Designing a nanobody against a diguanylate cyclase

A glutamate stands out on this target, an acidic side chain among the isoleucines of a helix. Beside that helix lie a largely hydrophobic stretch of sheet and a loop carrying a tyrosine. The protein is a diguanylate cyclase from Copranaerobaculum intestinale, possibly just one domain of it, and the binder is a 113-residue nanobody. All structures here are computed, and every effect comes from a model's assessment of the interface rather than from an experiment.

The target sequence: MFLMLDIDYFKQYNDLYGHVQGDVCIQKIANLIQKISHEENAISIRYGGEEFLVVKFSKHPFSAEAFAKKLLEAIKKEHIERSDTEQGCVSISAGLWYQKLHSIHHIEQGIKYADEALYEAKNAGRDQIVRSSCFDEMKDMSS

The starting nanobody: DVQLVESGGGLVQPGGSLRLSCAASESIVRFYIMAWYRQGPGEQRELVAVIFTNGRTVYADSVKGRFTISRDNAKNMVYLLMSNLRPEDTAVYYCNRPQREPWGQGTQVTVSS

This is the structural model for those sequences.
């Protein structure tokens, strides 16, 4: 499982509240992502300034969508106030990719496909998860 | 800007060993997935080994059991220990964070009889 996360409208948050408050916001979100990821035996990485990558390898079935949903809901429950959105609080968007079989070749693909799905989540209105449907390239690589 | 400096390459005989080093200009090794890549003559750059922030490693099938990726977070260094080298391991070797720029200059490894 590869999950790319981004803080919704974060540039506007910084424009409104300043960089110091923006850094506090990022740190709160990073800590929450790390806590939930550690509880689920997943690896959390700060991938960029306001982007995060969560990676999980599992031989057992688990719901990647339920995990991603848990993260988005936990961020909203923190209720980090902002006056420039309808929700009044900070939210995140997520791109999700997962397959049953993983090899070294899937690490680059997983990051790429999760990032592309994140872009779609932003275009679809943010505050949501989009799962990548890319399977054909994985079939070609596994052959 | 992050700068990556690969070193430790050279000419070795088949069956020989080398240890490659990667120095990063910033304290990034502790916080990111780090990887080694290689590019043979006329070939595309390929992923060889990955080390995750929790120490988990993944290898290309062509190098499993021969190559070992490791990290030293205090020194901000990544290493690739290569053993039982073959002529097909001849390439320029690069380290980086996956899906990230810029690339370093790389270090040439040549395996010839």
């Amino acid at each position: 499982m590869f999950l790319m996360l981004d803080i919704d409208y974060f540039k506007q948050y910084n424009d409104l509240y300043g960089h110091v408050q923006g850094d506090v916001c990022i740190q709160k979100i990073a800590n929450l992502i790390q806590k939930i990821s550690h509880e689920e035996n997943a690896i959390s990485i700060r991938y960029g300034g306001e982007e995060f990558l969560v990676v999980k390898f599992s031989k057992h079935p688990f719901s990647a969508e339920a995990f991603a949903k848990k993260l988005l809901e936990a961020i909203k429950k923190e209720h980090i106030e902002r006056s420039d959105t309808e929700q009044g609080c900070v939210s995140i968007s997520a791109g999700l990719w997962y397959q049953k079989l993983h090899s070294i070749h899937h690490i680059e693909q997983g990051i790429k496909y999760a990032d592309e799905a994140l872009y779609e989540a932003k275009n679809a209105g943010r505050d949501q998860i989009v799962r990548s449907s890319c399977f054909d390239e994985m079939k070609d690589m596994s052959s | 800007d992050v700068q990556l400096v690969e070193s430790g390459g050279g000419l070795v005989q088949p069956g020989g060993s080398l240890r490659l080093s990667c120095a990063a200009s910033e304290s990034i090794v502790r916080f990111y997935i780090m990887a080694w890549y290689r590019q043979g003559p006329g070939e595309q750059r390929e992923l060889v080994a990955v080390i995750f922030t929790n120490g988990r490693t993944v290898y290309a099938d062509s190098v499993k059991g021969r190559f070992t990726i490791s990290r030293d977070n205090a020194k901000n260094m990544v290493y690739l220990l290569m053993s039982n080298l073959r002529p097909e391991d001849t390439a320029v070797y690069y380290c980086n964070r996956p899906q990230r720029e810029p690339w370093g200059q790389g270090t040439q490894v040549t395996v010839s009889s």

Residues are numbered sequentially along each chain, with no antibody numbering scheme. The target's glutamate is E108, and its helical neighbors are I104, I107 and I111. The sheet contributes I43 through R46 and V55, while Y47, G48 and F57 sit in loops. Each variant is built on, and compared with, the best design so far, called the baseline. All mutations are in the nanobody.

Q: Y32 in CDR1 only grazes the target's I45, R46 and Y47. Is predicted binding better after Y32->F, or not?

A: Not better; about the same. F32 settles against target Y47, but removing the hydroxyl seems to matter little. The baseline keeps its tyrosine.

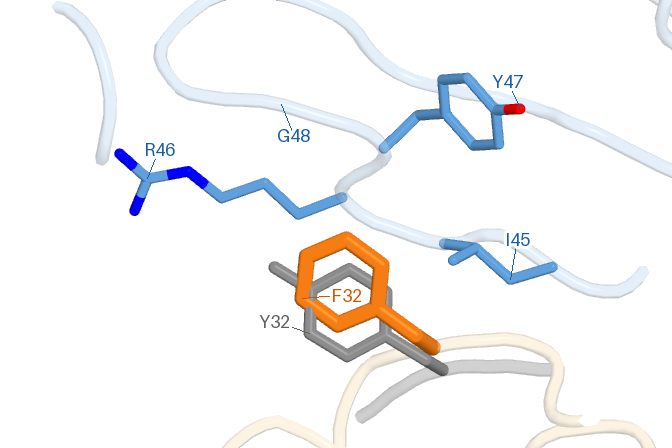
Y32->F near target I45, R46 and Y47, with the old side chain in gray, the new one in orange and target residues in blue. The close-ups each come from a single predicted structure, whose polar contacts are dashed; the text goes by what most predictions agree on, which may be fewer bonds.

Q: N54 in CDR2 rests against target I43. True or false: N54->L would boost the predicted affinity.

A: False; predicted affinity falls sharply, and the model cannot place the nanobody with confidence. Leucine looks like a natural partner for isoleucine, but asparagine may be supporting the loop's shape, since it tolerates backbone angles that most residues dislike.

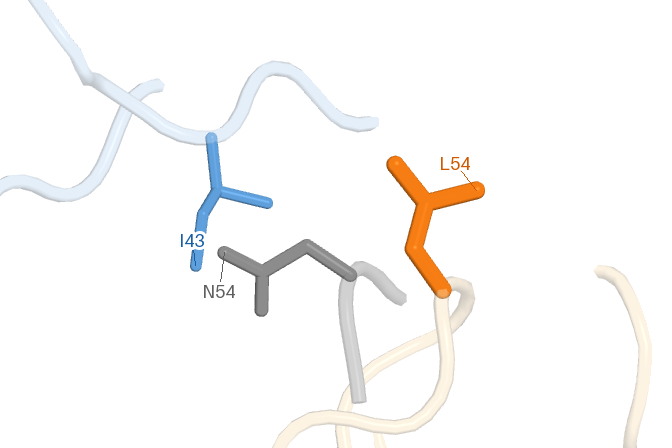
N54->L beside target I43.

Q: R56 in CDR2 lies against target F57. Would ordering R56->F give me a better predicted binder than I have now?

A: No, a roughly equivalent one. F56 also lies against target F57, so an aromatic ring apparently covers this spot about as well as arginine does. R56 stays.

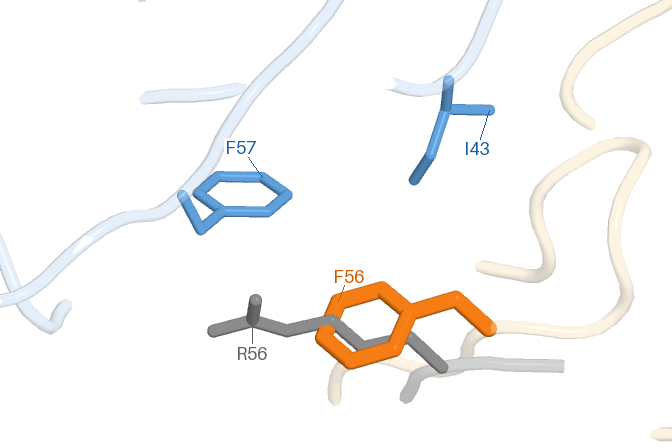
R56->F with target I43 and F57.

Q: Back at N54, the neighbor of target I43, is modelled binding better after N54->Y, or not?

A: Not. It's much worse, with no reliable docked arrangement. A ring fares as poorly as leucine, which suggests that this position needs something small or polar, or asparagine's particular backbone preferences.

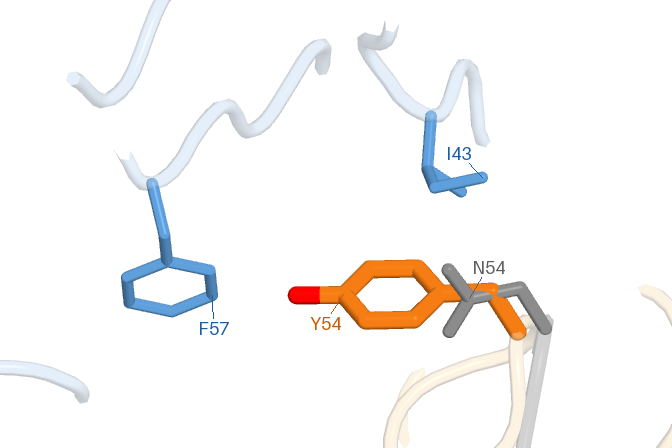
N54->Y with target I43 and F57.

Q: F31 in CDR1 just brushes target I45. True or false: F31->W would raise the computed affinity.

A: False; it stays about level. W31 only skims target I45 and R46, so the larger ring probably finds little to bury. F31 remains.

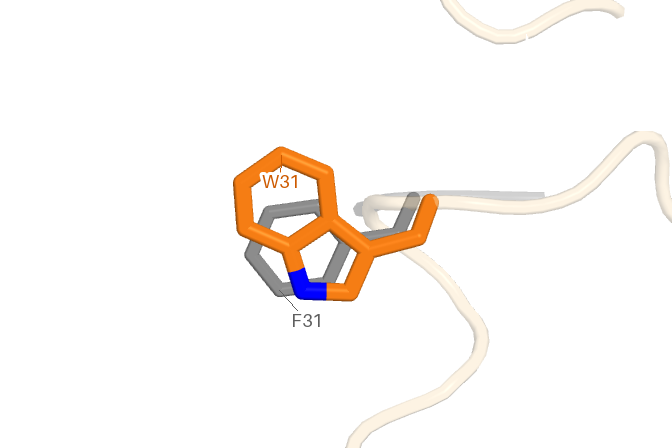
F31->W, with no target residue close enough to be drawn.

Q: F31 and Y32 sit at the fringe, V58 in CDR2 contacts target I104 and I107, and the backbone of P98 in CDR3 hydrogen-bonds to target Y47. Would F31->Y + Y32->R + V58->T + P98->S give me a better predicted binder?

A: No, a far worse one, with no trustworthy placement on the target. All three CDRs change at once, so the loss cannot be assigned to one mutation.

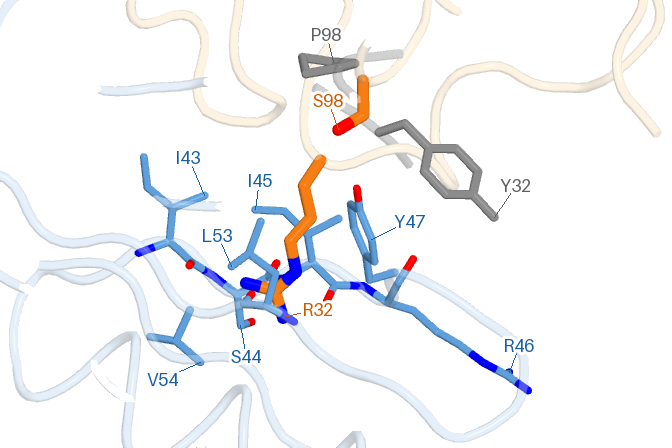
Y32->R + P98->S, with the variant laid onto the earlier design's pose, near target I43 through Y47.

Q: Q99 in CDR3 hydrogen-bonds to target E108 and leans on both E108 and I111. Is predicted binding better after Q99->M, or not?

A: Better, yes, and this becomes the baseline. M99 gives up the hydrogen bond but still lies against both residues, and the nanobody's framework L47 now reaches E108 too. A flexible nonpolar chain probably suits target I111 and the carbon stem of the glutamate better than an amide does.

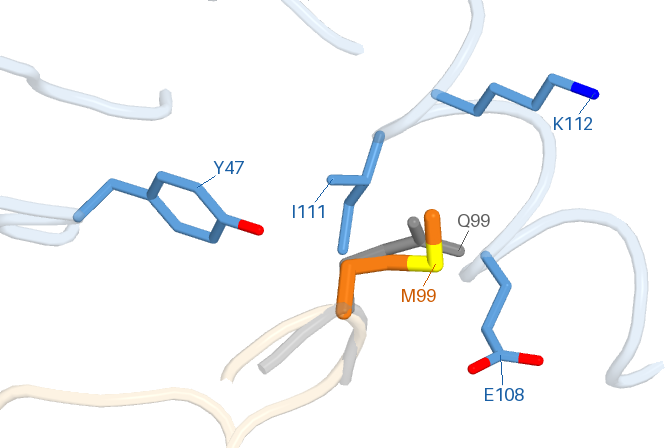
Q99->M with target E108, I111 and K112.

Q: R100 in CDR3 lies on target Y47 and hydrogen-bonds to its backbone. True or false: R100->D would boost the expected affinity.

A: False; expected affinity goes down. D100 makes no lasting contact with the target. Aspartate is probably too short to cover the tyrosine, and its side chain cannot donate a hydrogen bond.

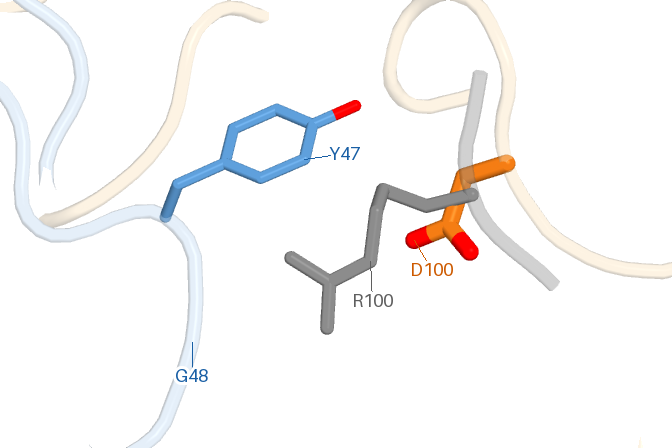
R100->D near target Y47 and G48.

Q: V58 sits against target I104 and I107. Would ordering V58->D give me a better predicted binder?

A: No, a comparable one, so valine stays in the baseline. D58 keeps the contact with I104 and lets go of I107. That a charge is tolerated beside isoleucines suggests this position is partly exposed to water.

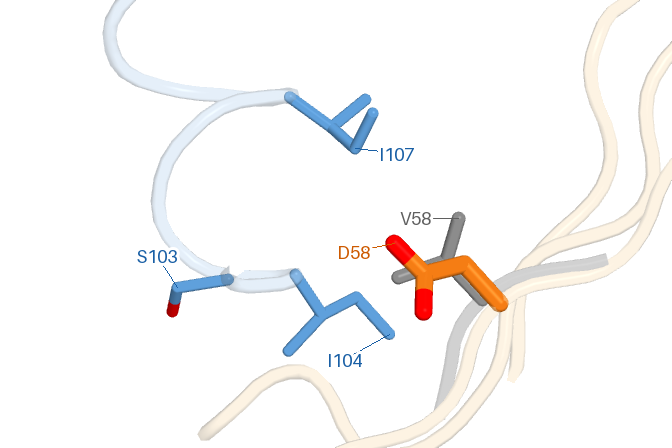
V58->D with target S103, I104 and I107.

Q: R56 meets target F57, M99 meets target E108 and I111, and P98 and R100 hydrogen-bond to target Y47. Is modelled binding better after R56->I + P98->L + M99->L + R100->Y, or not?

A: Not. It's far worse. Y100 preserves the contacts with target Y47, but I56 and L98 hardly reach the target and L99 retains only I111. The nanobody's Y37 and V50 also lose their packing against E108 and I107, respectively. The fit along the helix seems to loosen, though no single mutation can be blamed.

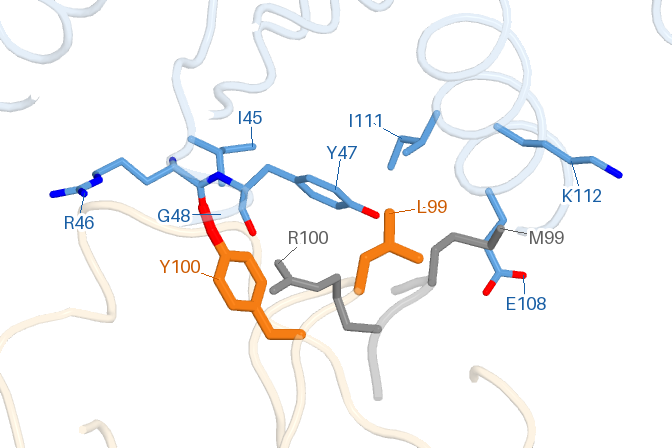
M99->L + R100->Y with target Y47, E108 and I111.

Q: I33 in CDR1 presses on target I45. True or false: I33->M would increase the predicted affinity.

A: True, predicted affinity goes up, and M33 joins M99 in the baseline. Methionine touches both I45 and I107, spanning the target's sheet and helix. The nanobody's F52 now reaches I45 as well, F31 makes a backbone-to-backbone hydrogen bond with target R46, and T53 bonds to the backbone of target S44. Removing isoleucine's branch near the backbone may let both loops sit closer to the strand.

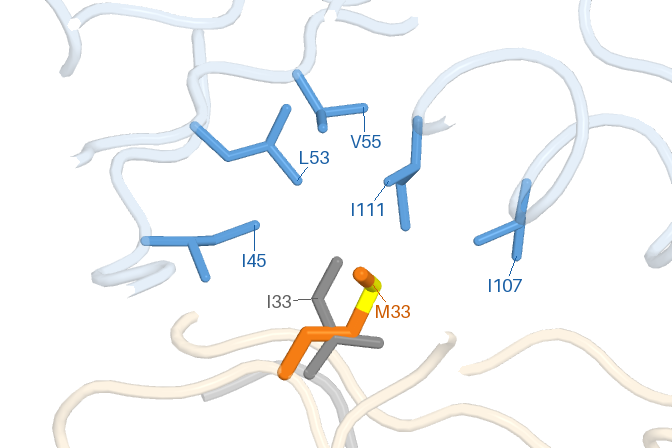
I33->M with target I45, V55 and I107.

Q: F31 now bonds to target R46, and F52 in CDR2 covers target I43, I45, V55, F57 and I107. Nearby, N54 touches target I43 and Y59 grazes target I104. Would F31->P + F52->Y + N54->P + Y59->S give me a better predicted binder?

A: No, a much worse one. P31 loses the backbone bond, plausibly because proline has no amide hydrogen. Y52 no longer reaches V55 or I107, P54 has no stable contact, and S59 stays marginal. The bond from the nanobody's T53 to target S44 also disappears. Several of these losses could contribute.

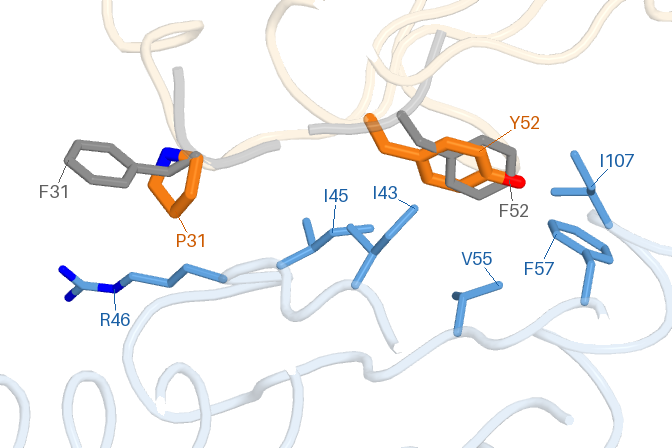
F31->P + F52->Y with target I43, I45, R46, V55, F57 and I107.

Q: In the current baseline, P98 only lightly touches target Y47 and I111. Is computed binding better after P98->W, or not?

A: Not. It's much worse. W98 does press against target I107, E108 and I111, but M33 loses I107, and framework Y37 loses both its hydrogen bond and its packing with E108. The bulky ring appears to win its contacts by displacing more useful ones.

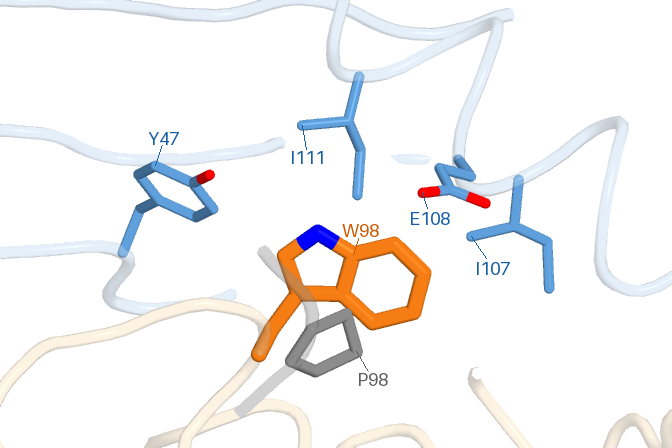
P98->W with target Y47, I107, E108 and I111.

Q: Y59, at the end of CDR2, skims target I104. True or false: Y59->D would boost the predicted affinity.

A: False; it stays roughly level. D59 is just as distant a neighbor of I104, so this position probably contributes little. The baseline keeps Y59.

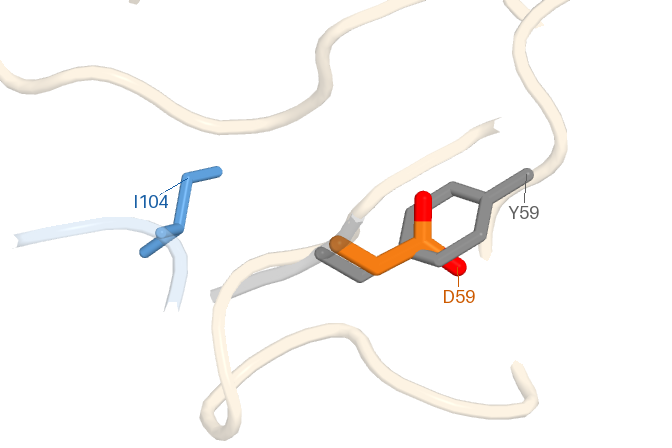
Y59->D near target I104.

Q: M33 spans target I45 and I107, T53 bonds to target S44 and touches I45, R56 lies on target F57, and V58 meets target I104 and I107. Would M33->L + T53->L + R56->V + V58->W give me a better predicted binder?

A: No, a far worse one, for which the model finds no convincing complex. Losing the threonine hydroxyl or crowding the helix with tryptophan could be responsible, but this variant cannot separate the causes.

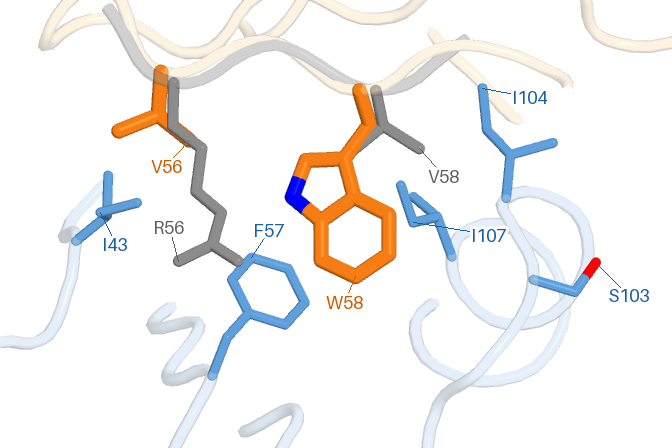
R56->V + V58->W with target I43, F57, I104 and I107.

Q: F52 sits among target I43, I45, V55, F57 and I107. Is modelled binding better after F52->L, or not?

A: Not. It's worse. L52 holds on to only I43 and F57, while the nanobody's V58 loses target I107 and M99 loses a contact with target K112. Leucine is hydrophobic but apparently too small to fill the space the ring occupies.

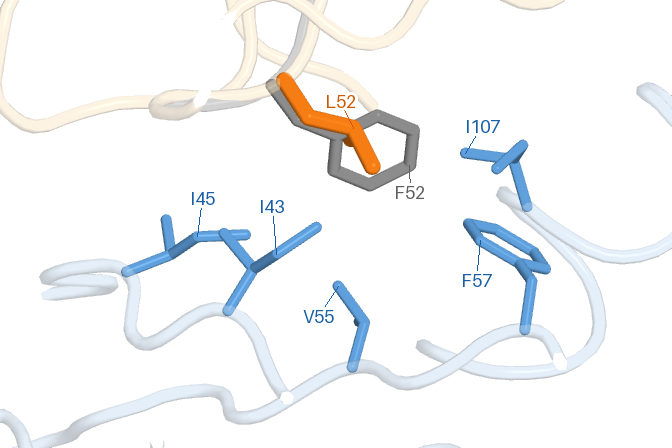
F52->L with target I43, I45, V55, F57 and I107.

Q: M33 touches target I45 and I107, V58 touches target I104 and I107, P98 grazes target Y47 and I111, and R100 bonds to target Y47. True or false: M33->L + V58->D + P98->I + R100->H would raise the predicted affinity.

A: True, it rises, and the whole set enters the baseline. I98 nestles against target E108 and I111, while H100 keeps both the packing and the backbone bond at target Y47. L33 retains only I45, D58 barely reaches the helix, and the nanobody's V50 loses I107. The new packing at position 98 may outweigh those losses, but no variant isolates it.

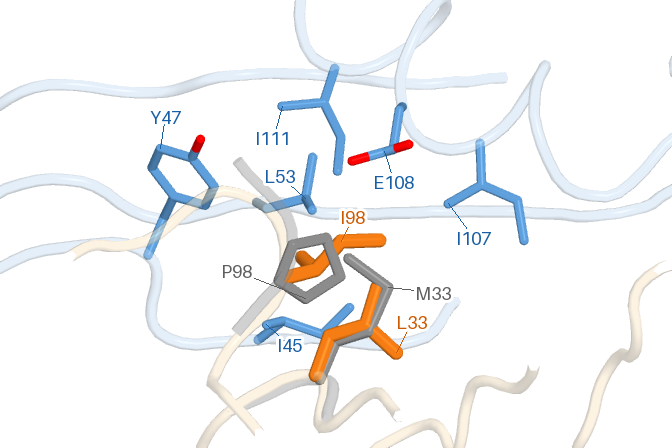
M33->L + P98->I with target I45, I107, E108 and I111.

Q: L33 now rests on target I45. Would ordering L33->I give me a better predicted binder than I have now?

A: No, a much worse one. I33 still touches I45, and D58 gains target I107. However, T53 loses its bond to target S44, F52 loses I45, and Y37 loses its packing on target E108. Leucine and isoleucine are isomers, so shape is the likely cause. As the methionine result also suggests, a branch next to the backbone seems to hinder seating on the strand.

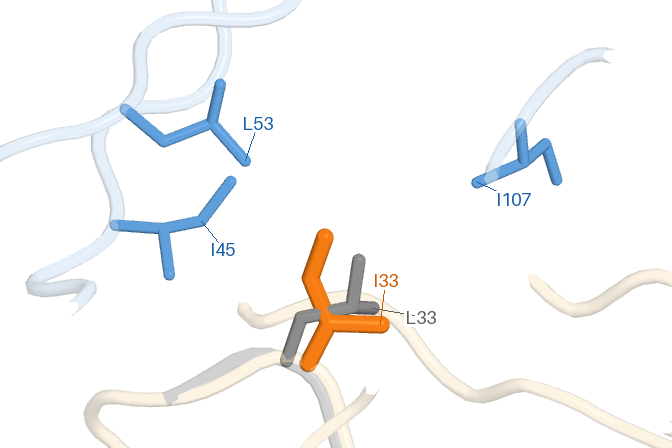
L33->I with target I45, L53 and I107.

The best design overall carries I33->L + V58->D + P98->I + Q99->M + R100->H. It is predicted to bind far better than the starting nanobody, and its interface is modelled with confidence.

Its sequence: DVQLVESGGGLVQPGGSLRLSCAASESIVRFYLMAWYRQGPGEQRELVAVIFTNGRTDYADSVKGRFTISRDNAKNMVYLLMSNLRPEDTAVYYCNRIMHEPWGQGTQVTVSS

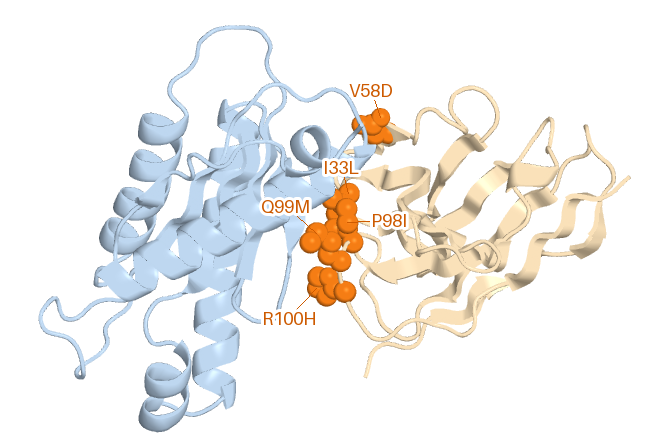
The final complex, with the target in pale blue, the nanobody in pale orange and side chains that differ from the start as orange spheres.

Against the target's sheet, the predictions favor phenylalanine at nanobody position 52, filling the hydrophobic patch around I43, I45, V55, F57 and I107. At position 33, over target I45, they favor a nonpolar side chain with no branch next to the backbone, such as leucine or methionine. Both accompany hydrogen bonds from the nanobody's F31 and T53 to the target's R46 and S44 backbone. Position 54 does best left as asparagine.

Along the helix, they favor methionine at 99 against target E108 and I111, with framework Y37 supplying the hydrogen bond to the glutamate and framework L47 packing beside it. Isoleucine fits at 98, though it is seen only in combination. At 100, arginine or histidine can cover target Y47 and bond to its backbone. Nanobody positions 31, 32, 56, 58 and 59 each tolerate the single mutation tried there, without a clear gain.

The predictions argue against isoleucine at 33, leucine at 52, leucine or tyrosine at 54, tryptophan at 98 and aspartate at 100. Added bulk appears worthwhile only if it leaves the nanobody seated against both the strand and E108.